User: A leucine sits just past a run of glycines in a loop of this target, a lipoyl-binding domain-containing protein from Anaerolineales. How does my antibody Fv meet it?

Target: MIWLNGRTHQYERVLPRGGGAASLDVSLSATIPAVVADILVNVGDQVQDGDKLILLESMKMVIPIQAPYSGTVSAINCQKGESVQAGTPLIELDET

Starting Fv: VH: QVQLLESGAELARPGASVKLSCKASGYTLTHSSMQWVRQRPGQGLEWIGAINARIGITRYSQKFKGKATLTADTSSSTASMQLSSLASEDSAVYYCARYLRGLQYWGQGTSVTVSS VL: DIQMTQSPSSLSASLGGKVTITCKANQDVNKQLAWYQHKPGKGPRLLIYYNNKLLSGISSRFSGSGSGRDYSFSISNLEPEDAATYYCLQLYSELATFGGGTKLEIK

Here is the predicted structure of the unmutated complex.
């Protein structure tokens, strides 16, 4: 954690920069520019809070996109191997 | 069903403050941001700001910094916006809207009238 | 704040026709742009999100396209119910911004 006063970075560094009002809702979007390394679910799957849905690769790191709540996968907006920018919606989840 | 029920119409004098509420049902308030939009008579939509109730982070349009203050109470599933130092140009309909894929779910709007 | 220049500000068209509305941002918004329909006395209605994705339940007569700073929204086979004011909204930056709106009248 970095100091909050004077524009230091802290826990929020996991939130993408440049994402606007949508960045407050980043759990189903790419957090940084990345390549889609794997898609772990299909449309119609029921998932639980915390389930990994998509794996992103950036700078040799694997970054999981996890379900922020329980629900049904209603759309997948990316393909394995695709390059995505920060803020790109990757998957849609209908809360149940 | 997702529903956003906004508080009733407000009549205020210049310089006063009002607090508008938006009660959410059909989803958990912390699962997506709540955003606020206004429309002045004869004008277009203006984005005011947003709040993520899970972590308490707010964002404000530059025009509304110092004017609007966004809060959320997860125990009552209610997001609120306080408007301060009201002037006649603040007379408008104010909407809350839930972000999901965009601003997908909207409240019915709260009319605020500021008159001297 | 990102500025969104929406044009035209008003537009008149015939039933069965097609119209196109544009929004230009003063910087790249990376397709994070949505389109709304707004009728008097009702809250706005989301039609298109992330540039060109049609919200479930919205007619395929509505479409969006674009990239970078330049975005378009079209309505084909116009119906009387399409008379409304339409807005773009960029959701890319930390601070979202509506375009100025386009009032569509159907003759």
């Amino acid at each position: 954690m970095i100091w909050l006063n004077g524009r230091t970075h802290q826990y929020e560094r996991v939130l993408p920069r440049g994402g606007g009002a949508a960045s407050l809702d980043v759990s189903l979007s790419a957090t940084i520019p990345a390549v889609v390394a794997d898609i772990l679910v299909n449309v119609g799957d029921q998932v639980q809070d915390g389930d990994k849905l998509i794996l992103l690769e950036s700078m040799k790191m694997v970054i999981p996109i996890q379900a922020p709540y329980s629900g049904t996968v209603s759309a997948i907006n990316c393909q394995k191997g695709e390059s995505v920018q920060a803020g790109t919606p990757l998957i849609e989840l209908d809360e149940t | 069903q997702v529903q956003l029920l906004e508080s009733g119409a407000e009549l205020a004098r210049p310089g006063a403050s009002v607090k508008l509420s938006c009660k959410a049902s059909g989803y958990t308030l912390t699962h997506s941001s709540m955003q606020w939009v206004r429309q002045r008579p004869g004008q277009g939509l203006e984005w005011i700001g947003a709040i993520n109730a899970r972590i308490g982070i707010t964002r404000y349009s530059q025009k509304f910094k110092g004017k609007a203050t966004l809060t959320a109470d997860t125990s009552s599933s209610t997001a609120s916006m306080q408007l301060s130092s009201l002037a006649s140009e603040d007379s408008a309909v104010y909407y809350c809207a839930r972000y999901l894929r965009g601003l997908q779910y909207w409240g019915q709007g709260t009319s605020v009238t500021v008159s001297s | 704040d990102i500025q969104m220049t929406q044009s035209p500000s008003s537009l008149s068209a015939s039933l069965g026709g097609k119209v196109t509305i544009t929004c230009k941002a003063n910087q790249d918004v990376n397709k994070q742009l949505a389109w709304y329909q707004h009728k008097p006395g009702k809250g706005p209605r989301l039609l298109i999100y992330y540039n060109n994705k049609l919200l479930s339940g919205i007619s395929s007569r509505f479409s969006g396209s674009g990239s970078g700073r330049d975005y378009s929204f079209s309505i084909s086979n116009l119906e009387p119910e399409d008379a409304a004011t339409y807005y773009c909204l960029q959701l890319y930056s930390e601070l979202a911004t509506f375009g100025g709106g386009t009032k569509l009248e159907i003759k």

Advisor: That is L24, which lies against VH CDR-H2. CDR-H3 faces an acidic strand bearing E92, D94 and E95, while VL meets the loops around G20 and P89. Numbering is sequential along each chain; binder residues carry VH or VL, and unprefixed ones are the target's. All structures and outcomes here are computed, not measured. Each round is compared with the parent sequence, the best design so far.

User: Is VH I57→Y/VH R98→V/VL E94→H predicted to bind more tightly or more loosely than the parent sequence?

Advisor: Far more loosely. In the parent, VH I57 rests on L24, VH R98 forms a salt bridge with E95, and VL E94 grazes G20 and A21. The variant has no reliable placement, so its contacts cannot single out a cause.

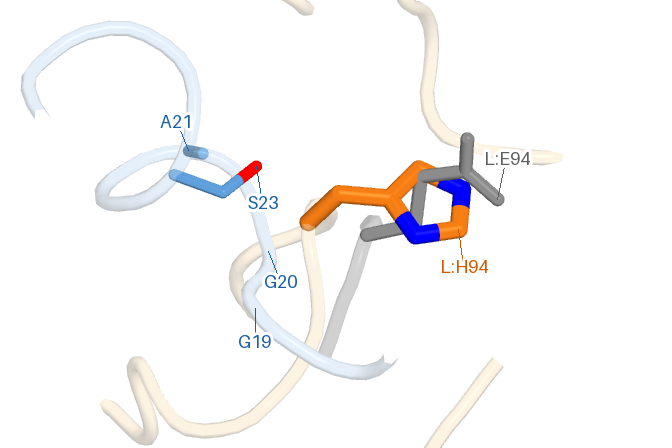
VL E94→H, overlaid on the earlier pose near G20 and A21, with the old side chain gray, the new orange and target residues blue. These views use one predicted model apiece and draw its polar contacts as dashes; only those that persist from model to model count as bonds in the text.

User: Good or bad for predicted binding: VH I57→T alone?

Advisor: Neither, so the parent sequence stays. Threonine, branched like isoleucine but smaller and more polar, still rests on L24.

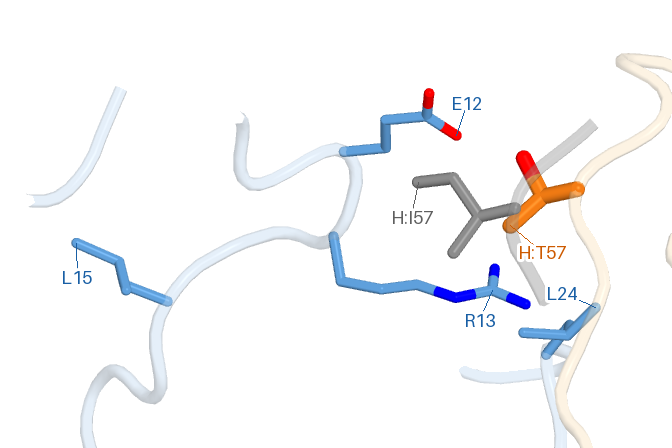
VH I57→T with target L15 and L24.

User: Is VH I57→T/VL Y50→K predicted to be the better binder?

Advisor: No, predicted far worse, with no dependable docking arrangement. Since the threonine is tolerated alone, suspicion falls on the lysine. VL Y50, in CDR-L2, lies against T88 and P89, and a flexible, charged chain is probably a poor replacement for its flat ring.

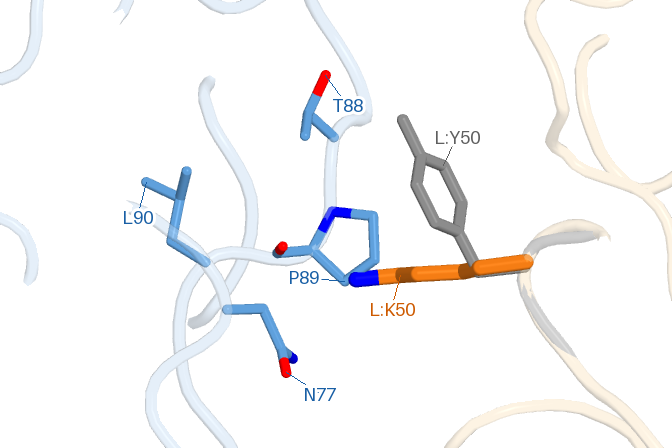
VL Y50→K, overlaid on the earlier pose beside T88 and P89.

User: Does VH L100→K/VL Q32→N/VL L91→N improve the predicted affinity?

Advisor: Yes, it improves, and this becomes the parent sequence. In CDR-H3, VH L100 only brushes Y69, whereas lysine forms a salt bridge with D94. VL N32 keeps the glutamine's contact with G87, and VL N91 gives up the leucine's faint touch on G20 to A22. The added charge pair is a plausible reason, though no substitution is isolated.

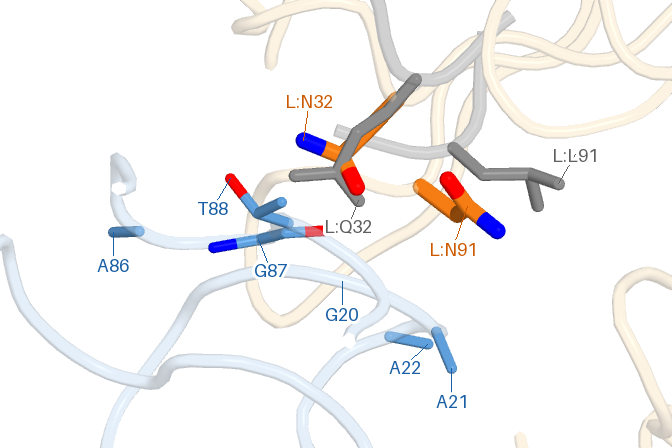
VL Q32→N/VL L91→N with G20, A21, A22 and G87.

User: Tighter or looser in the model with VH R101→Y?

Advisor: Looser, so it is dropped. The arginine forms salt bridges with E92 and D94. Tyrosine still leans on E92 and hydrogen-bonds to the I91 backbone, but this apparently cannot replace a positive charge among carboxylates.

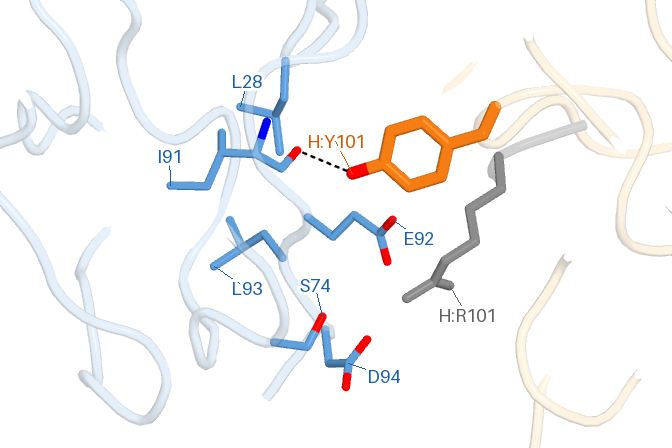
VH R101→Y with I91, E92 and D94.

User: Is VH Y27→D/VL K53→Y expected to be good or bad for binding?

Advisor: Bad, by a wide margin. VH Y27 grazes E95, and aspartate puts a like charge close to it. VL Y53 lies against N77 and P89, where lysine only skims N77, but the binder shifts and VH R98 loses its salt bridge with E95. Repulsion may contribute, though the two effects cannot be separated.

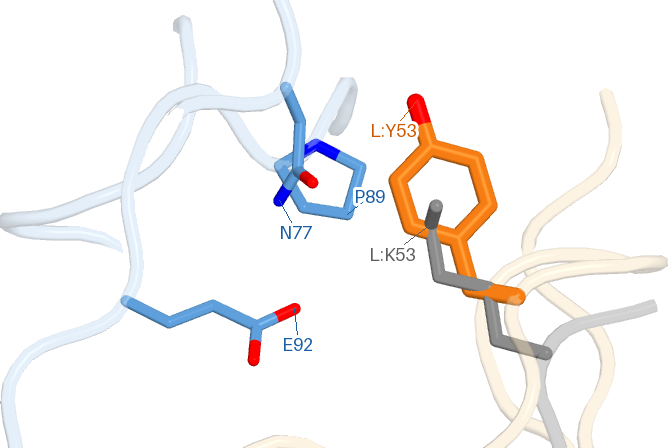
VL K53→Y with N77, P89 and E92.

User: Is VH I51→D/VL Y50→P predicted to beat the parent sequence?

Advisor: No, predicted far worse, and the complex cannot be placed with any certainty. Aspartate replaces an isoleucine that just reaches L24, and proline removes the ring covering T88 and P89. Either could also disturb its own CDR.

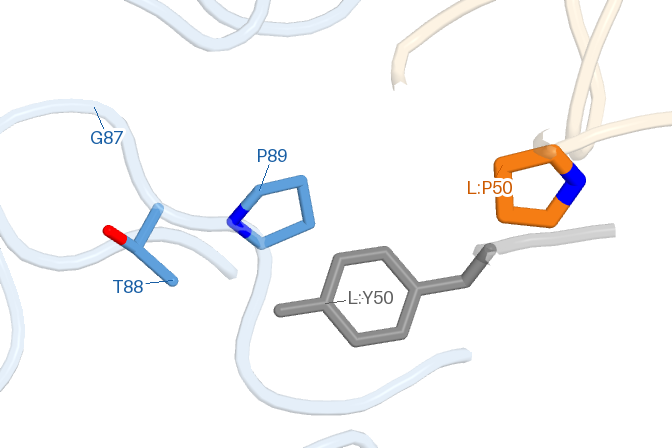
VL Y50→P with G87, T88 and P89.

User: Does computed affinity improve with VH K100→N/VL Y49→H/VL Y92→Q?

Advisor: No, it drops. Neutral VH N100 loses the salt bridge with D94. VL H49 keeps the tyrosine's hydrogen bond to E92, while VL Q92 exchanges contact with A86 for a light touch on G19 and G20. The lost charge may matter, but the binder also shifts, leaving the cause uncertain.

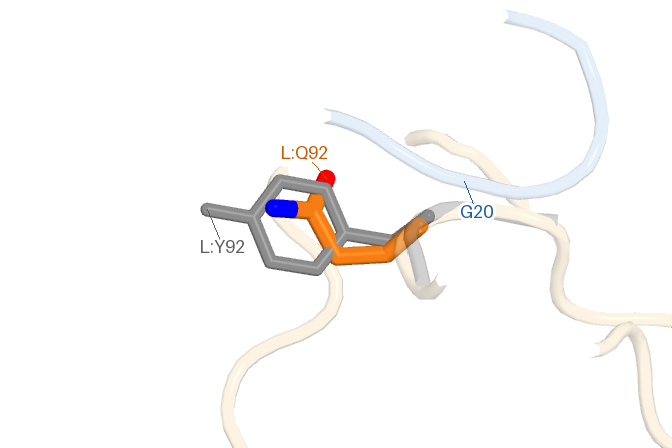
VL Y92→Q near G20, with the old binder overlaid on the new pose.

User: Should VH N52→R/VL N32→G bind more tightly or more loosely, by the prediction?

Advisor: More loosely. VH R52 preserves the asparagine's contact with L24, including the hydrogen bond to its backbone. In CDR-L1, VL G32 has no side chain to rest on G87. That loss, or the bulkier arginine, might explain why the binder settles differently.

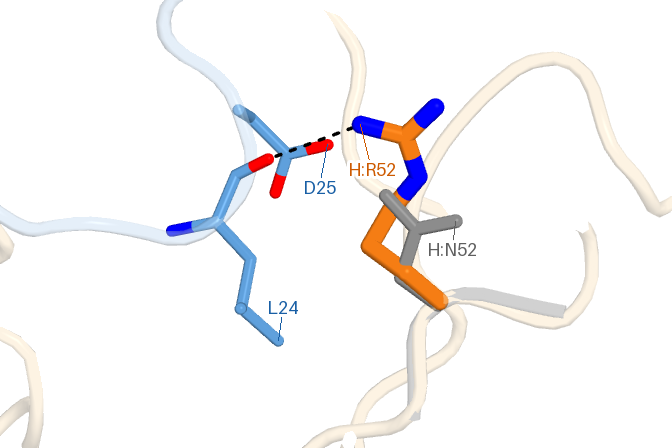
VH N52→R near L24 and D25, with the old binder overlaid on the new pose.

User: Good or bad in the model: VH I57→S/VL Y50→S/VL S93→Y?

Advisor: Very bad. The serines keep only glancing contacts where VH I57 covers L24 and VL Y50 covers T88 and P89. VL Y93 loses even the serine's light touch on A22 and S23, and the binder moves. Every variant replacing VL Y50 so far fares much worse, though always alongside other substitutions.

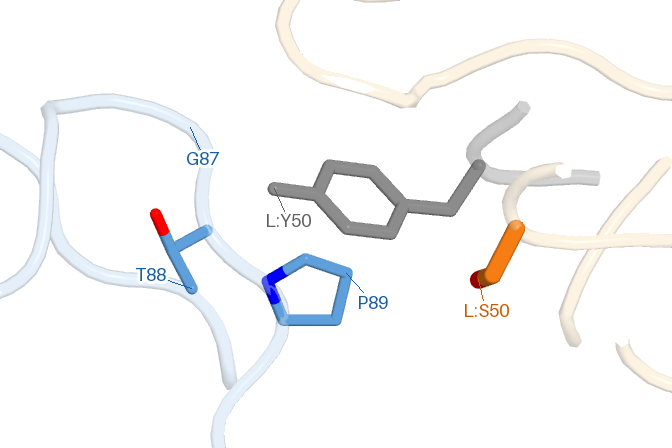
VL Y50→S with G87, T88 and P89.

User: Is VL S93→G predicted to be the better binder?

Advisor: Yes, predicted better, and it becomes the parent sequence. Serine here in CDR-L3 only skims A22 and S23, whereas glycine makes backbone-to-backbone hydrogen bonds with G20 and A21. Framework VH W47 also gains contact with A21. Glycine's flexibility probably helps the two loops fit together.

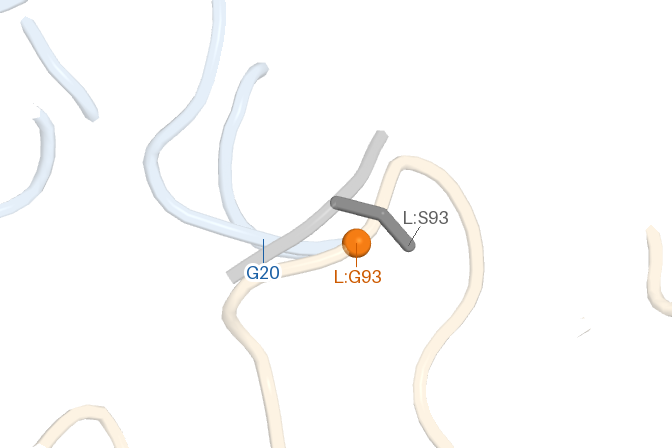
VL S93→G beside G20.

User: Does VH R101→H raise the predicted affinity?

Advisor: No, it falls. Histidine loses the salt bridges with E92 and D94 and a hydrogen bond to S74, merely brushing its surroundings. It is shorter and mostly uncharged at neutral pH, so, as with tyrosine, the missing charge is the likely problem.

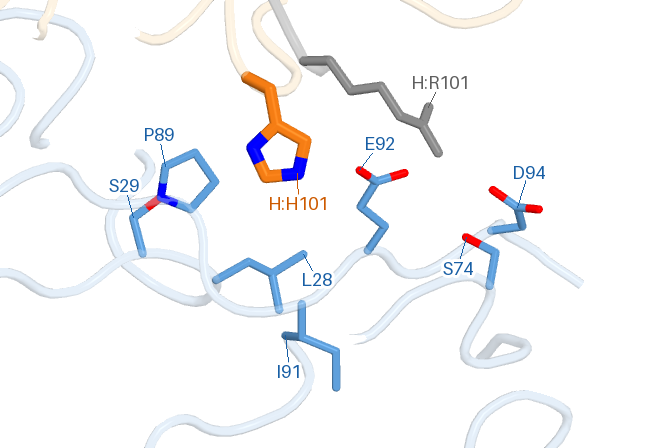
VH R101→H with S74, E92 and D94.

User: Is modelled binding tighter or looser with VL A96→W?

Advisor: Looser. The alanine just reaches A21, yet the much larger tryptophan finds no lasting target contact. VH W47 loses A21, and VL G93 loses its bond to G20, suggesting that bulk here disrupts the fit around this loop.

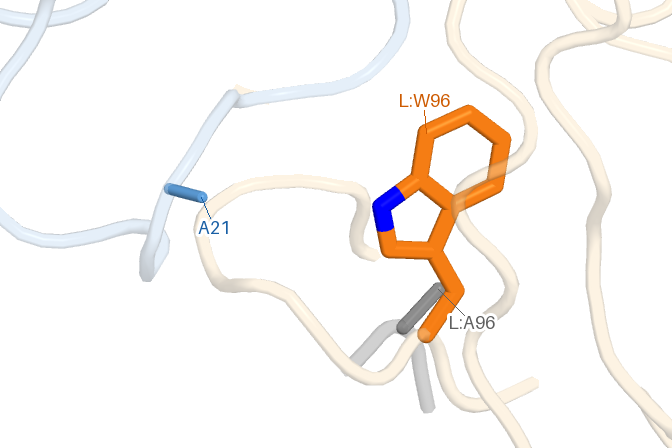
VL A96→W near A21.

User: Good or bad for expected binding: VH I55→N/VL Y49→W?

Advisor: Good, and both carry forward. VH position 55 has no persistent target contact with either residue. Framework VL W49 gives up the tyrosine's hydrogen bond to E92 but spreads across both E92 and P89. Elsewhere, VH R59 and VL N32 gain hydrogen bonds to the backbones of A22 and G87, while VH N52 and VL G93 lose theirs to L24 and G20. A broad ring against proline is an appealing explanation, but it is not tested alone.

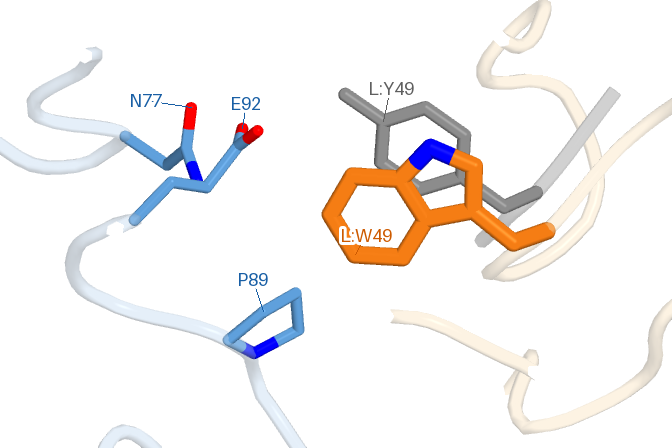
VL Y49→W with N77, P89 and E92.

User: Is VH R59→P/VH R98→T predicted to be an improvement?

Advisor: No, predicted worse. VH P59 still touches A22 and L24 but cannot supply the arginine's hydrogen bond to the A22 backbone. VH T98 loses the salt bridge with E95, and VH K100 loses its own with D94. A new pairing of VL E94 with R17 apparently does not compensate.

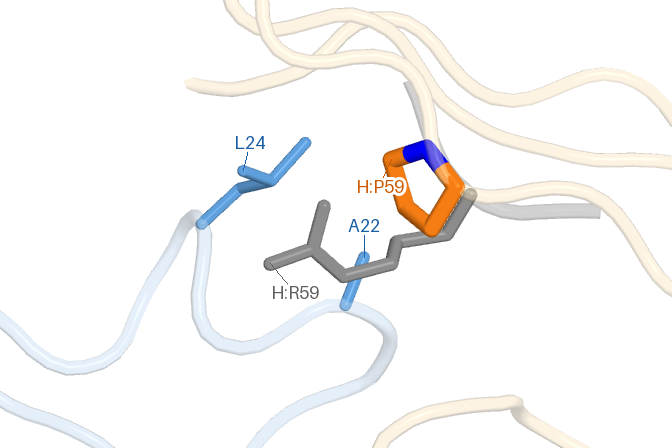
VH R59→P with A22 and L24.

User: Does VH S33→E improve the computed affinity?

Advisor: No, it drops. This CDR-H1 serine nestles against L24 and hydrogen-bonds to D25, whereas glutamate rests on S23 instead. The binder shifts, and VH I57 and VH R59 both lose L24. A longer, negative side chain probably suits neither the space nor the neighboring aspartate.

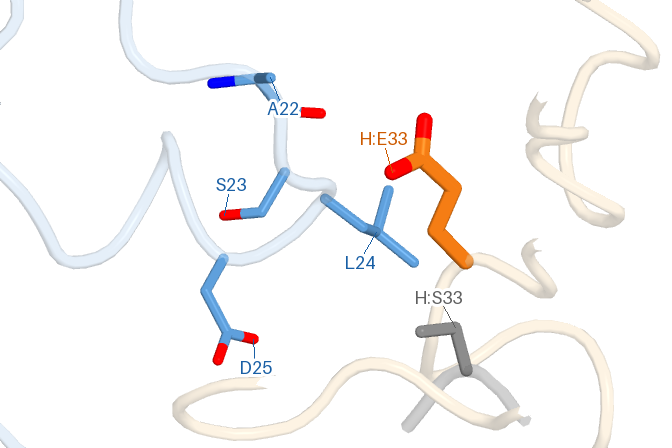
VH S33→E with S23, L24 and D25.

User: Is VH K100→L/VL N91→L/VL Y92→G expected to bind more tightly or more loosely?

Advisor: More loosely. Both leucines restore starting residues. VH K100, by now paired with D94 and E95, gives way to a faint touch on Y69, and VL L91 only skims G20 and A21, where asparagine sits snugly. VL G92 trades the tyrosine's light contacts with R17, G18 and A86 for one with G20, and VL N32 loses G87. The blame may be shared.

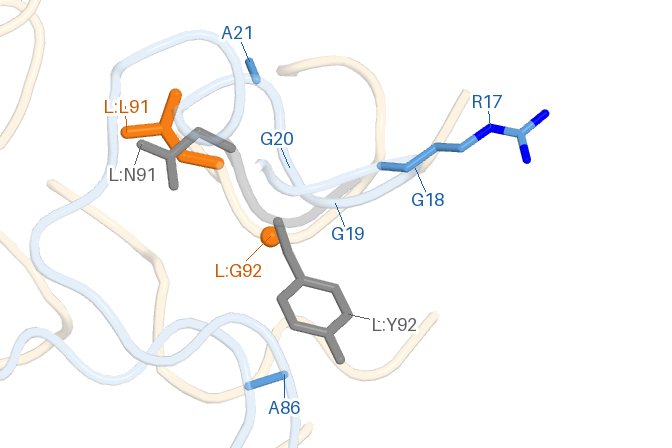
VL N91→L/VL Y92→G with R17, G20, A21 and A86.

User: Which design comes out best overall?

Advisor: The one carrying VH I55→N/VH L100→K/VL Q32→N/VL Y49→W/VL L91→N/VL S93→G. It is predicted to bind far better than the start, with a confidently modelled interface.

Final Fv: VH: QVQLLESGAELARPGASVKLSCKASGYTLTHSSMQWVRQRPGQGLEWIGAINARNGITRYSQKFKGKATLTADTSSSTASMQLSSLASEDSAVYYCARYKRGLQYWGQGTSVTVSS VL: DIQMTQSPSSLSASLGGKVTITCKANQDVNKNLAWYQHKPGKGPRLLIWYNNKLLSGISSRFSGSGSGRDYSFSISNLEPEDAATYYCLQNYGELATFGGGTKLEIK

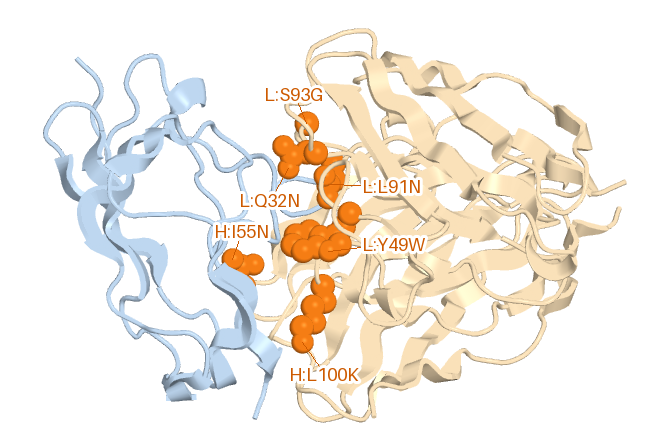
The final complex, with the target pale blue, the binder pale orange and side chains that differ from the start as orange spheres.

User: What does this target want from a binder?

Advisor: The predictions favor positive charge facing E92, D94 and E95, supplied by VH R98, VH K100 and VH R101. The evidence is clearest for VH R101, where tyrosine and histidine each do worse alone. They also favor aromatic rings over P89, from VL W49 and VL Y50, although that evidence comes from combined substitutions.

Around L24 and D25, they favor a small hydrogen-bonding residue at VH position 33, isoleucine or threonine at VH 57, and VH R59 reaching the A22 backbone. Near G20 and A21, they favor VL G93 and the small VL A96, with VL N91 and VL N32 providing compact polar contacts to that loop and G87.

They disfavor acidic side chains near D25 or E95, bulk at VL 96, and giving up either the CDR-H3 charges or the VL Y50 ring.